A glutamate sits among the leucines of an exposed helix on 2-amino-4-hydroxy-6-hydroxymethyldihydropteridine pyrophosphokinase, a folate-pathway enzyme, here from Bacteroidota. That helix and its surroundings form the site for a series of variants of a 121-residue nanobody. All structures and effects described here are model predictions, and none has been checked by experiment.

Target sequence: MVSVYLLLGSNLGNRQMFLQQAADYISAQVRSIQTKSGVYETQSWGKTDLPDYLNQVLLIQTQLSAEDLLNNILAIELLLGRERLEKWGARTIDIDILFYGDEIINKPNLVVPHPELHNRRFTLEPLAEIAPNFVHPLLQTTINELKNDLQDKSDVKKIYF

Starting nanobody: EVQLLESGGGLVQPGGSLRLSCAASGFTVGYYLVYWVRQAPGKGPEWVSTIFPSNGAGYYADSVKGRFTISRDNSKNTLYLQMNSLRAEDTAVYYCAKRQRNYSREYRDYRGQGTLVTVSS

Computed backbone of the complex, before any changes:
Amino acid sequence: MVSVYLLLGSNLGNRQMFLQQAADYISAQVRSIQTKSGVYETQSWGKTDLPDYLNQVLLIQTQLSAEDLLNNILAIELLLGRERLEKWGARTIDIDILFYGDEIINKPNLVVPHPELHNRRFTLEPLAEIAPNFVHPLLQTTINELKNDLQDKSDVKKIYF
Amino acid sequence: EVQLLESGGGLVQPGGSLRLSCAASGFTVGYYLVYWVRQAPGKGPEWVSTIFPSNGAGYYADSVKGRFTISRDNSKNTLYLQMNSLRAEDTAVYYCAKRQRNYSREYRDYRGQGTLVTVSS
Repeated sequence: MVSVYLLLGSNLGNRQMFLQQAADYISAQVRSIQTKSGVYETQSWGKTDLPDYLNQVLLIQTQLSAEDLLNNILAIELLLGRERLEKWGARTIDIDILFYGDEIINKPNLVVPHPELHNRRFTLEPLAEIAPNFVHPLLQTTINELKNDLQDKSDVKKIYF
Repeated sequence: EVQLLESGGGLVQPGGSLRLSCAASGFTVGYYLVYWVRQAPGKGPEWVSTIFPSNGAGYYADSVKGRFTISRDNSKNTLYLQMNSLRAEDTAVYYCAKRQRNYSREYRDYRGQGTLVTVSS
């Protein structure tokens, strides 16, 4: 049984619905979703025609290998974006593996820990909400420390329902 | 180099069956999402089916549910599509496809040359 942190993101269509549908598919494929962060929105102040991103972090428990988990994730993304098959780059939902236990994986199709997580406020804010004391296995510092040292100036705030 | 080679297409009567194969090389099928897409004359590509590796569960477009079955043999690096109760609207070139996403969330789909399925009296 492995603890995994996943980052979900959506910036197109009914963003909250896509986050929920992704979580539902994930729940059907893993042992459990143990914890969900709140939903965070990255503010653009109207600088783009697309909706602002919503992000959420999930802590899951799974017996899936990292490769099988990745393939399930890609299938979920395909299913939720199937209307956009002919439009390369369109995104209804993105699902990233942030951590797979304490493993360090460096393959062409899979890099864990996610190589950019420590540079991104939209990742660290939700992640620090649920895992502030988790130690990054490569950087050897806590998630909360990574967030406090963050140079990303994005305006990210938790939204409430 | 990534290669996907579809086979098993042909002319079949309505109500008939075909089994498509997709032999993959240059990558390991178990490490990437591989799935079926079809393109009918004058139309854009349509997703047909994908398989979840965790439990072998197949997911299908509404137009093919109950008639088509996706499967995979990792020892042969091959994806299959069993097509039963074929209808005229199933006439298309069938492709197997490999989806790749980098950590920048850019998608790339690779397709083989396709195999033609014609359902006609």

Numbering runs sequentially along each chain and follows no antibody scheme. The glutamate is the target's E77, and its helix also presents L74, A75, L78 and L79, with the acidic D94 and D96 on a nearby strand. The starting binder covers the helix with CDR1, CDR2 and part of its framework, while CDR3 reaches toward the acidic residues. Each trial makes a mutation in the incumbent, the best design so far, and is judged against it.

Trial 1 makes Y59W in CDR2, and predicted binding is essentially unchanged. The tyrosine rests against target Y25 and L79, whereas the tryptophan lies on A75. Binder F52 loses touch with target I76 and L79, and binder S54 loses its hydrogen bond to N72, but CDR3 picks up contacts with target Y53, V111 and R120. These gains and losses may offset each other. The starting design remains the incumbent.

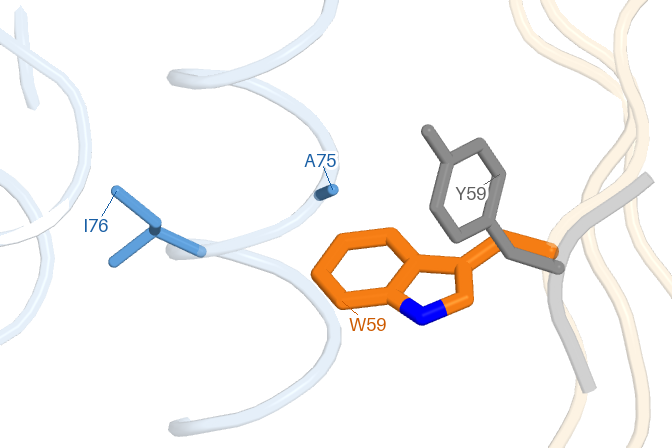
Y59W near target A75 and I76, with the old binder overlaid on the new pose, the old side chain gray, the new one orange and target residues blue. In every panel, a dashed line is a polar contact in that particular model; some don't hold up in repeat predictions, and the text doesn't count them.

In trial 2, F52G in CDR2 is predicted to bind worse. The phenylalanine lies across target Q29, N72, A75, I76 and L79, spanning two helices. With glycine, the model cannot place the binder reliably. Removing the ring probably leaves this largely nonpolar patch uncovered, and F52 is kept.

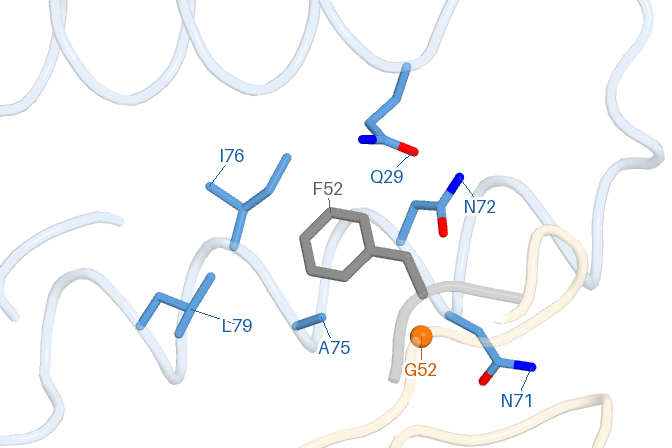
F52G placed on the incumbent's pose, with target Q29, N71, N72, A75, I76 and L79.

Trial 3 introduces Q100V in CDR3, and the predicted effect is positive. The glutamine has no lasting contact with the target, and the valine only grazes target L74, while binder F52 loses its contact with N72. So little new contact hardly explains the gain. One possibility is that the β-branched valine steadies the loop next to binder R101. Q100V is carried forward.

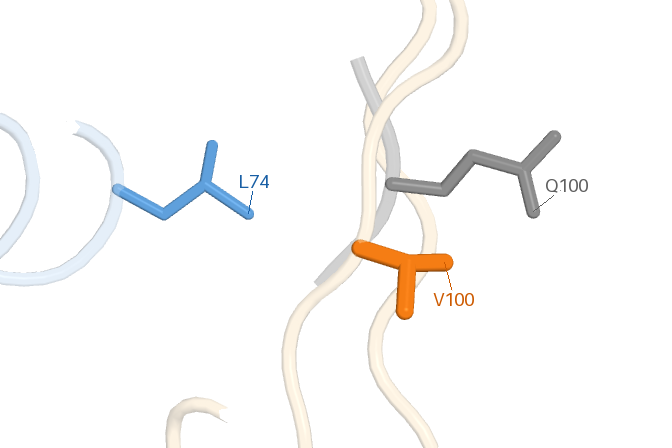
Q100V beside target L74.

Y107S, the CDR3 mutation of trial 4, is expected to reduce affinity sharply. In the incumbent, the tyrosine hydrogen-bonds to target E77 and leans against target R91. The serine variant has no dependable pose. Serine also carries a hydroxyl, but it is presumably too short to reach the glutamate, and it has no ring to lay against the arginine.

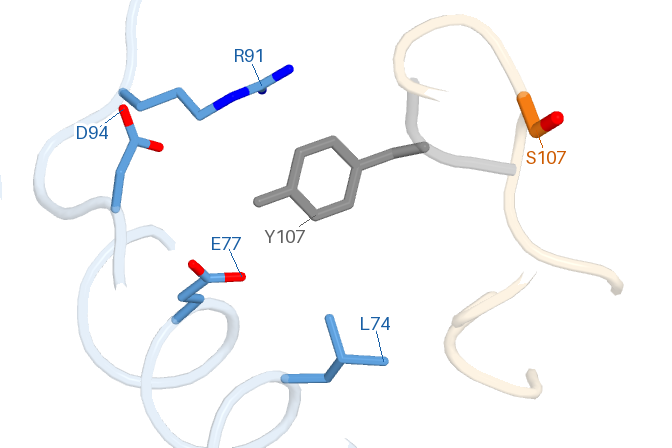
Y107S placed on the incumbent's pose, with target L74, E77, R91 and D94.

Trial 5 tests F52H, and predicted binding is greatly reduced. The phenylalanine's contacts with target Q29, A75, I76 and L79 give way to an uncertain placement of the whole binder. Histidine keeps a flat ring but is smaller and more polar. Together with the glycine result, this suggests that the patch calls for hydrophobic bulk. The incumbent stands.

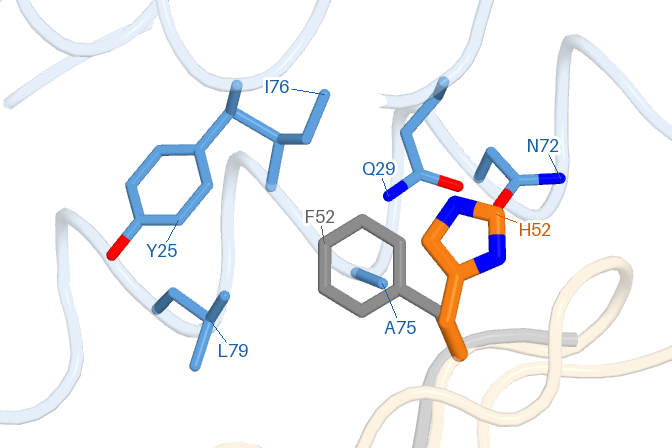
F52H placed on the incumbent's pose, among target Y25, Q29, N72, A75, I76 and L79.

With Y107Q in trial 6, the predicted effect is strongly negative. The hydrogen bond from this position to target E77 disappears, and the glutamine merely brushes target G89 and R91. The binder shifts, giving up contacts from its Y31, L33 and Y35 to target N71, A75 and L78, respectively. Binder R99 now pairs with E77, but also comes close to the like charge of R91. The tyrosine may therefore help to set the register of the whole interface, and it stays.

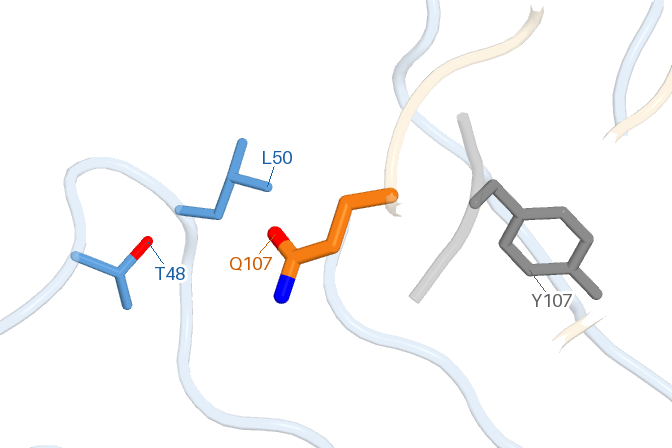
Y107Q with target T48 and L50, the old binder overlaid on the new pose.

Trial 7 repeats Y59W, now alongside V100, and the variant is predicted to bind far worse. The tryptophan keeps the tyrosine's contacts with target Y25 and L79 and adds Q29. Binder S54 loses its hydrogen bond to Q29, binder F52 trades target I76 for N72, and binder R105 loses a salt bridge to E77. The larger ring disturbs its CDR2 neighbours here as in trial 1, perhaps this time without compensation from CDR3. The same mutation can thus fare differently in closely related designs.

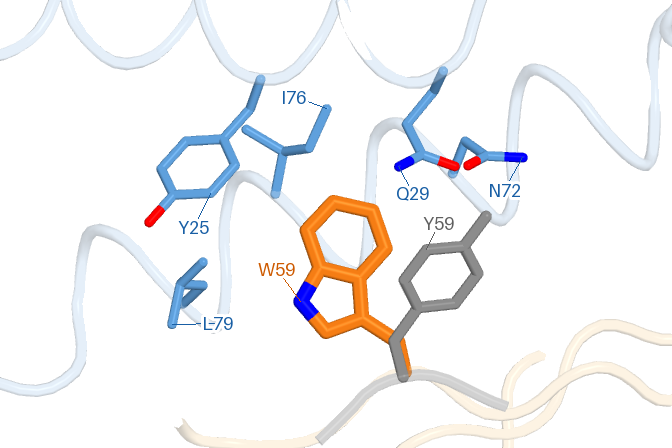
Y59W near target Y25, Q29, N72, I76 and L79, the old binder overlaid on the new pose.

Trial 8 makes Y107W, which is expected to reduce affinity. Tryptophan still lies against target R91 but makes no hydrogen bond to E77. The penalty is milder than for serine or glutamine, which suggests that an aromatic face does part of the job and tyrosine's well-placed hydroxyl adds to it. Y107 is retained.

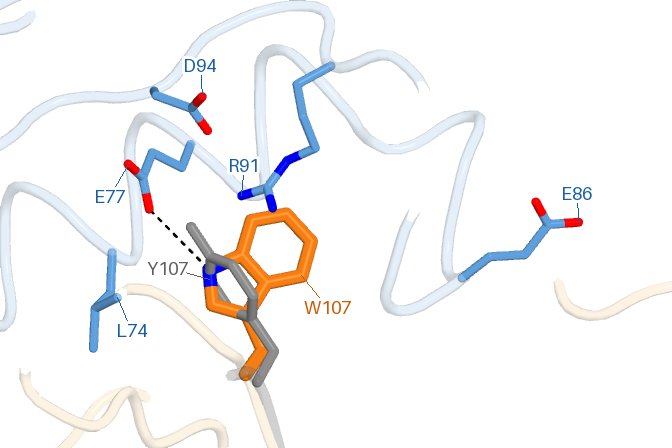
Y107W with target L74, E77, E86, R91 and D94.

For Y59F in trial 9, predicted binding is about the same. Phenylalanine sits against target Y25 and L79 just as tyrosine does. In this design the six-membered ring appears to be enough, with the hydroxyl contributing little. The incumbent keeps its tyrosine.

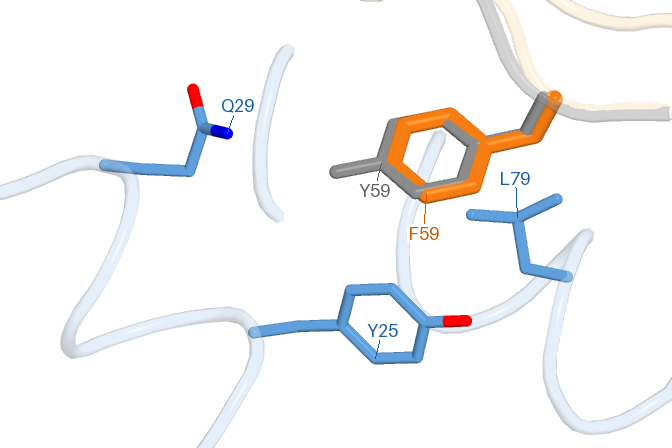
Y59F beside target Y25, Q29 and L79.

Trial 10 brings Y31R into CDR1, and the variant is predicted to bind better. The tyrosine engages the target only through a backbone hydrogen bond to N71. Arginine preserves that bond and adds a salt bridge to target D68, near the start of the central helix. The gain plausibly comes from giving this carboxylate a long, positively charged partner at no cost to existing contacts. Y31R joins Q100V in the incumbent.

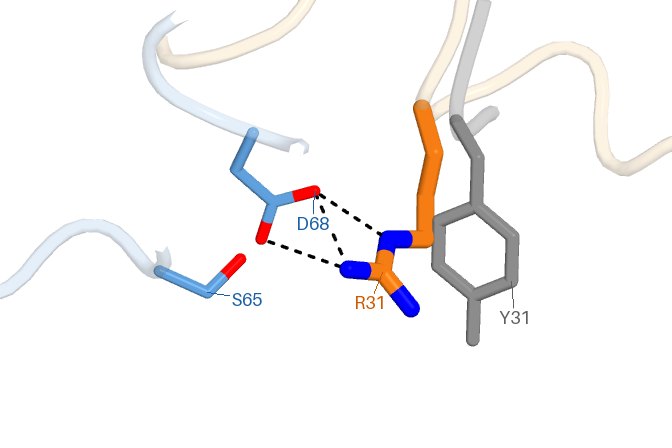
Y31R near target S65 and D68.

In trial 11, L33K in CDR1 has a strongly negative predicted effect. The leucine nestles against target L74, A75 and L78, in the middle of the helix's nonpolar face, and no trustworthy pose emerges for the lysine variant. Lysine would probably have to bury its charge among hydrocarbon side chains, shedding water with little in return. L33 stays.

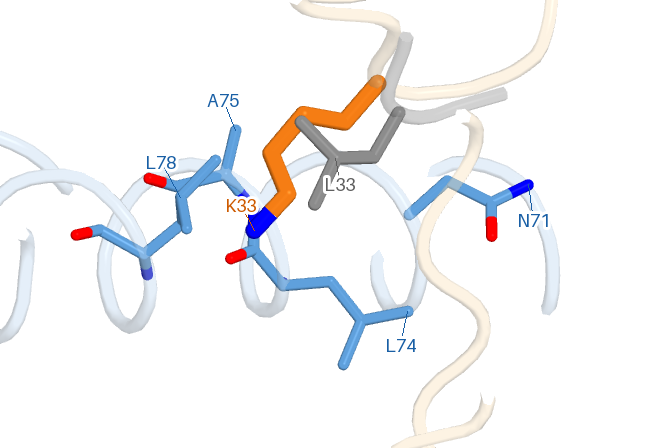
L33K placed on the incumbent's pose, with target N71, L74, A75 and L78.

D109T, tested in CDR3 in trial 12, leaves predicted binding effectively unchanged. Neither aspartate nor threonine makes persistent contact with the target, which fits a position where losing a negative charge matters little. The mutation is not adopted.

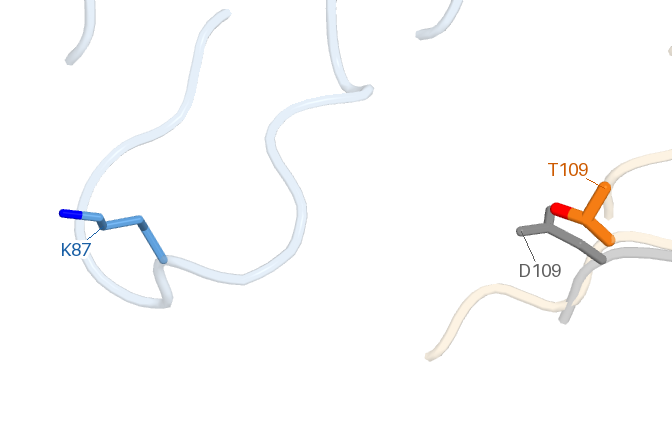
D109T with target K87.

Trial 13 returns to Y107Q, now with R31 present, and predicted binding is greatly reduced. In this incumbent the tyrosine hydrogen-bonds to both E77 and R91 of the target and also rests against R91. The glutamine variant cannot be positioned with any certainty. The added salt bridge in CDR1 does not seem to make up for losing the tyrosine.

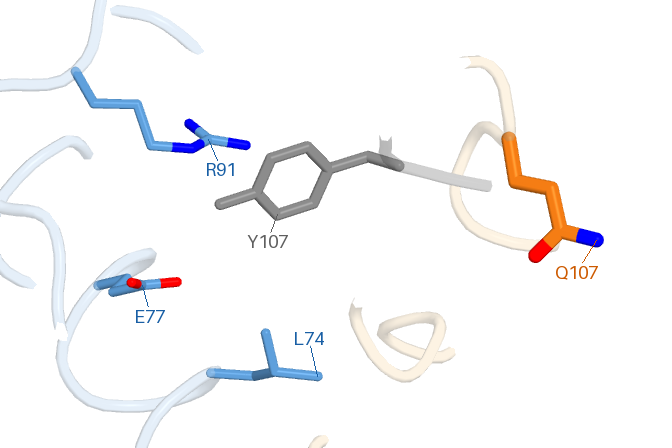
Y107Q placed on the incumbent's pose, with target L74, E77 and R91.

Trial 14 puts R101P into CDR3, and the variant is predicted to bind much worse. The arginine runs along target L74, forms salt bridges with E77 and D96, and hydrogen-bonds to the backbone of I95, engaging helix and strand at once. The proline variant yields no reliable complex. Proline can supply none of those polar contacts and may also distort the loop.

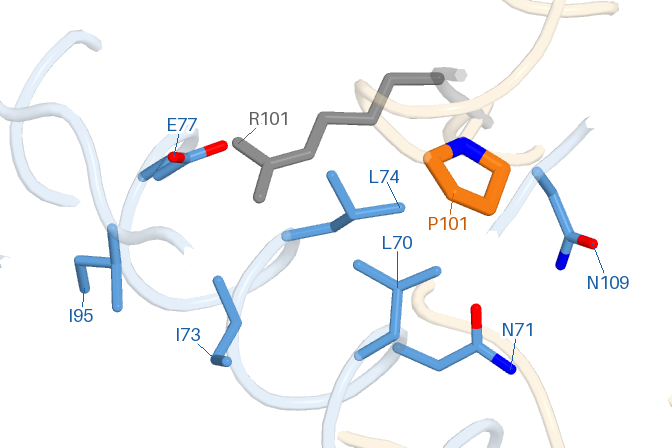
R101P placed on the incumbent's pose, with target residues including L70, L74, E77 and I95.

R99W, the CDR3 mutation of trial 15, is expected to reduce affinity substantially. The arginine makes only glancing contact with target L74, L78 and L85. Tryptophan settles against L78, and binder Y32 gains a hydrogen bond to target E67, so the contacts do not explain the loss. R99 might support the shape of the loop or its attraction to an acidic site. It remains in the incumbent.

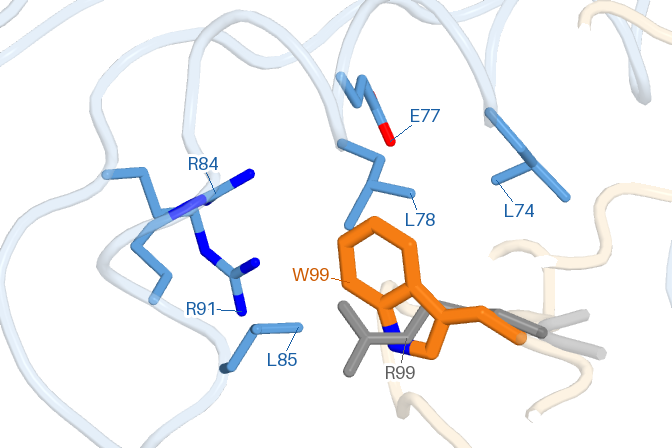
R99W among target L74, E77, L78, R84, L85 and R91.

Trial 16 tests R101N, and the predicted effect is strongly negative. The arginine's links to target L74, E77, I95 and D96 have no clear replacement, since the variant's pose is unresolved. Asparagine is polar and lacks proline's backbone constraint, but it is short and neutral. The simplest reading of both substitutions is that this position needs reach and positive charge, and R101 is kept.

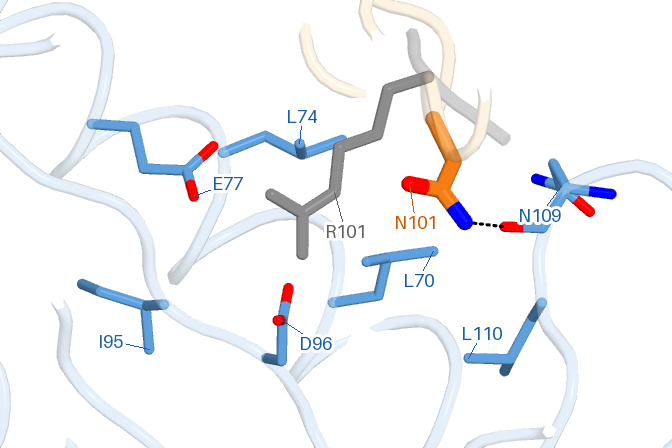
R101N with target residues including L74, E77, I95 and D96.

After Y103F in trial 17, predicted binding is roughly unchanged. Either ring at this CDR3 position lies against target V111 and P115. Phenylalanine also meets H114, and its backbone hydrogen-bonds to that of target P108, without evident benefit. The hydroxyl appears dispensable, but the incumbent retains Y103.

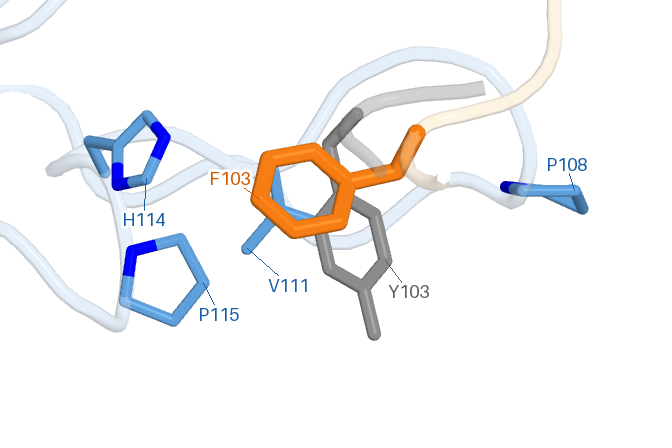
Y103F beside target P108, V111, H114 and P115.

Trial 18 makes N55T in CDR2, and predicted binding is improved. The asparagine only skims target A28 and Q29, whereas threonine sits against Q29 and hydrogen-bonds to it. Its neighbours adjust as well: binder S54 moves its hydrogen bond to the backbone of Q29, binder Y59 gains one to Q29, and binder F52 reaches target Y25. The compact, branched side chain seems to organize CDR2 around this glutamine. N55T is carried forward.

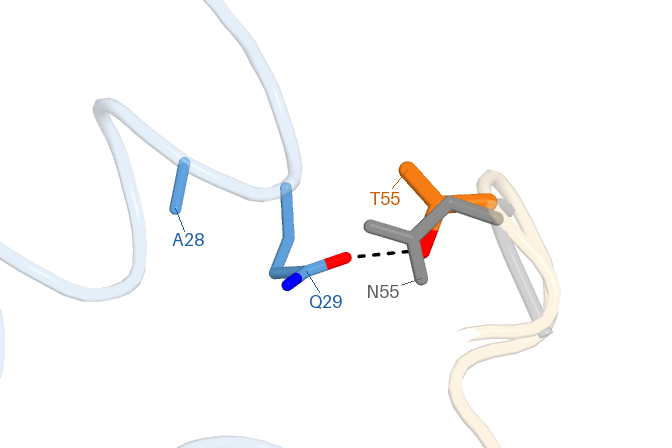
N55T beside target A28 and Q29.

The best design of the series is Y31R/N55T/Q100V. It is predicted to bind far better than the starting nanobody, and its interface is modelled with confidence.

Final sequence: EVQLLESGGGLVQPGGSLRLSCAASGFTVGRYLVYWVRQAPGKGPEWVSTIFPSTGAGYYADSVKGRFTISRDNSKNTLYLQMNSLRAEDTAVYYCAKRVRNYSREYRDYRGQGTLVTVSS

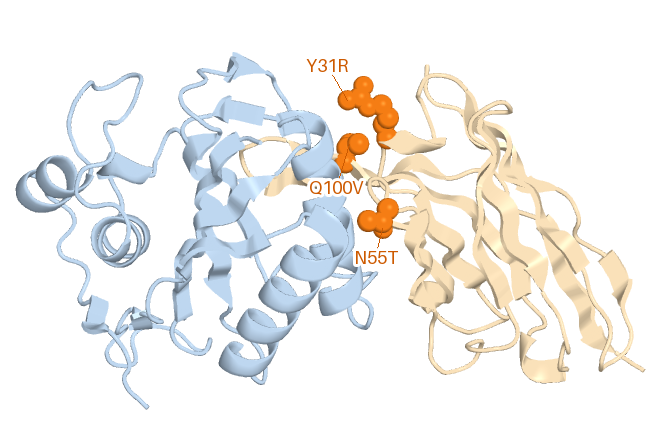
The whole final complex, with the target pale blue, the binder pale orange and the side chains of Y31R/N55T/Q100V as orange spheres.

The predictions favor a binder that covers the nonpolar face of the central helix and answers the acidic residues around it. On that face, they favor hydrophobic side chains: binder L33 against target L74, A75 and L78, and binder F52 across A75, I76 and L79. Binder Y35, W47 and T50 extend this cover, though none is varied here. At the acidic patch, they favor a long cation at binder position 101, bridging target E77 and D96, and a tyrosine at 107 to hydrogen-bond to E77. Binder R105, also unvaried, pairs with target E77, D94 and D96.

Around this core, the preferred binder residues are arginine at 31 for target D68, threonine at 55 for target Q29, and valine at 100 and arginine at 99 for reasons the contacts leave open. Tyrosine and phenylalanine serve about equally at 59 and 103, although the comparison at 59 precedes its hydrogen bond to Q29, and 109 accepts threonine as readily as aspartate. The predictions argue against a charge at 33, a small or polar residue at 52, tryptophan at 59 or 99, a short neutral residue at 101, and any replacement at 107 that keeps only tyrosine's aromatic character or only its polarity.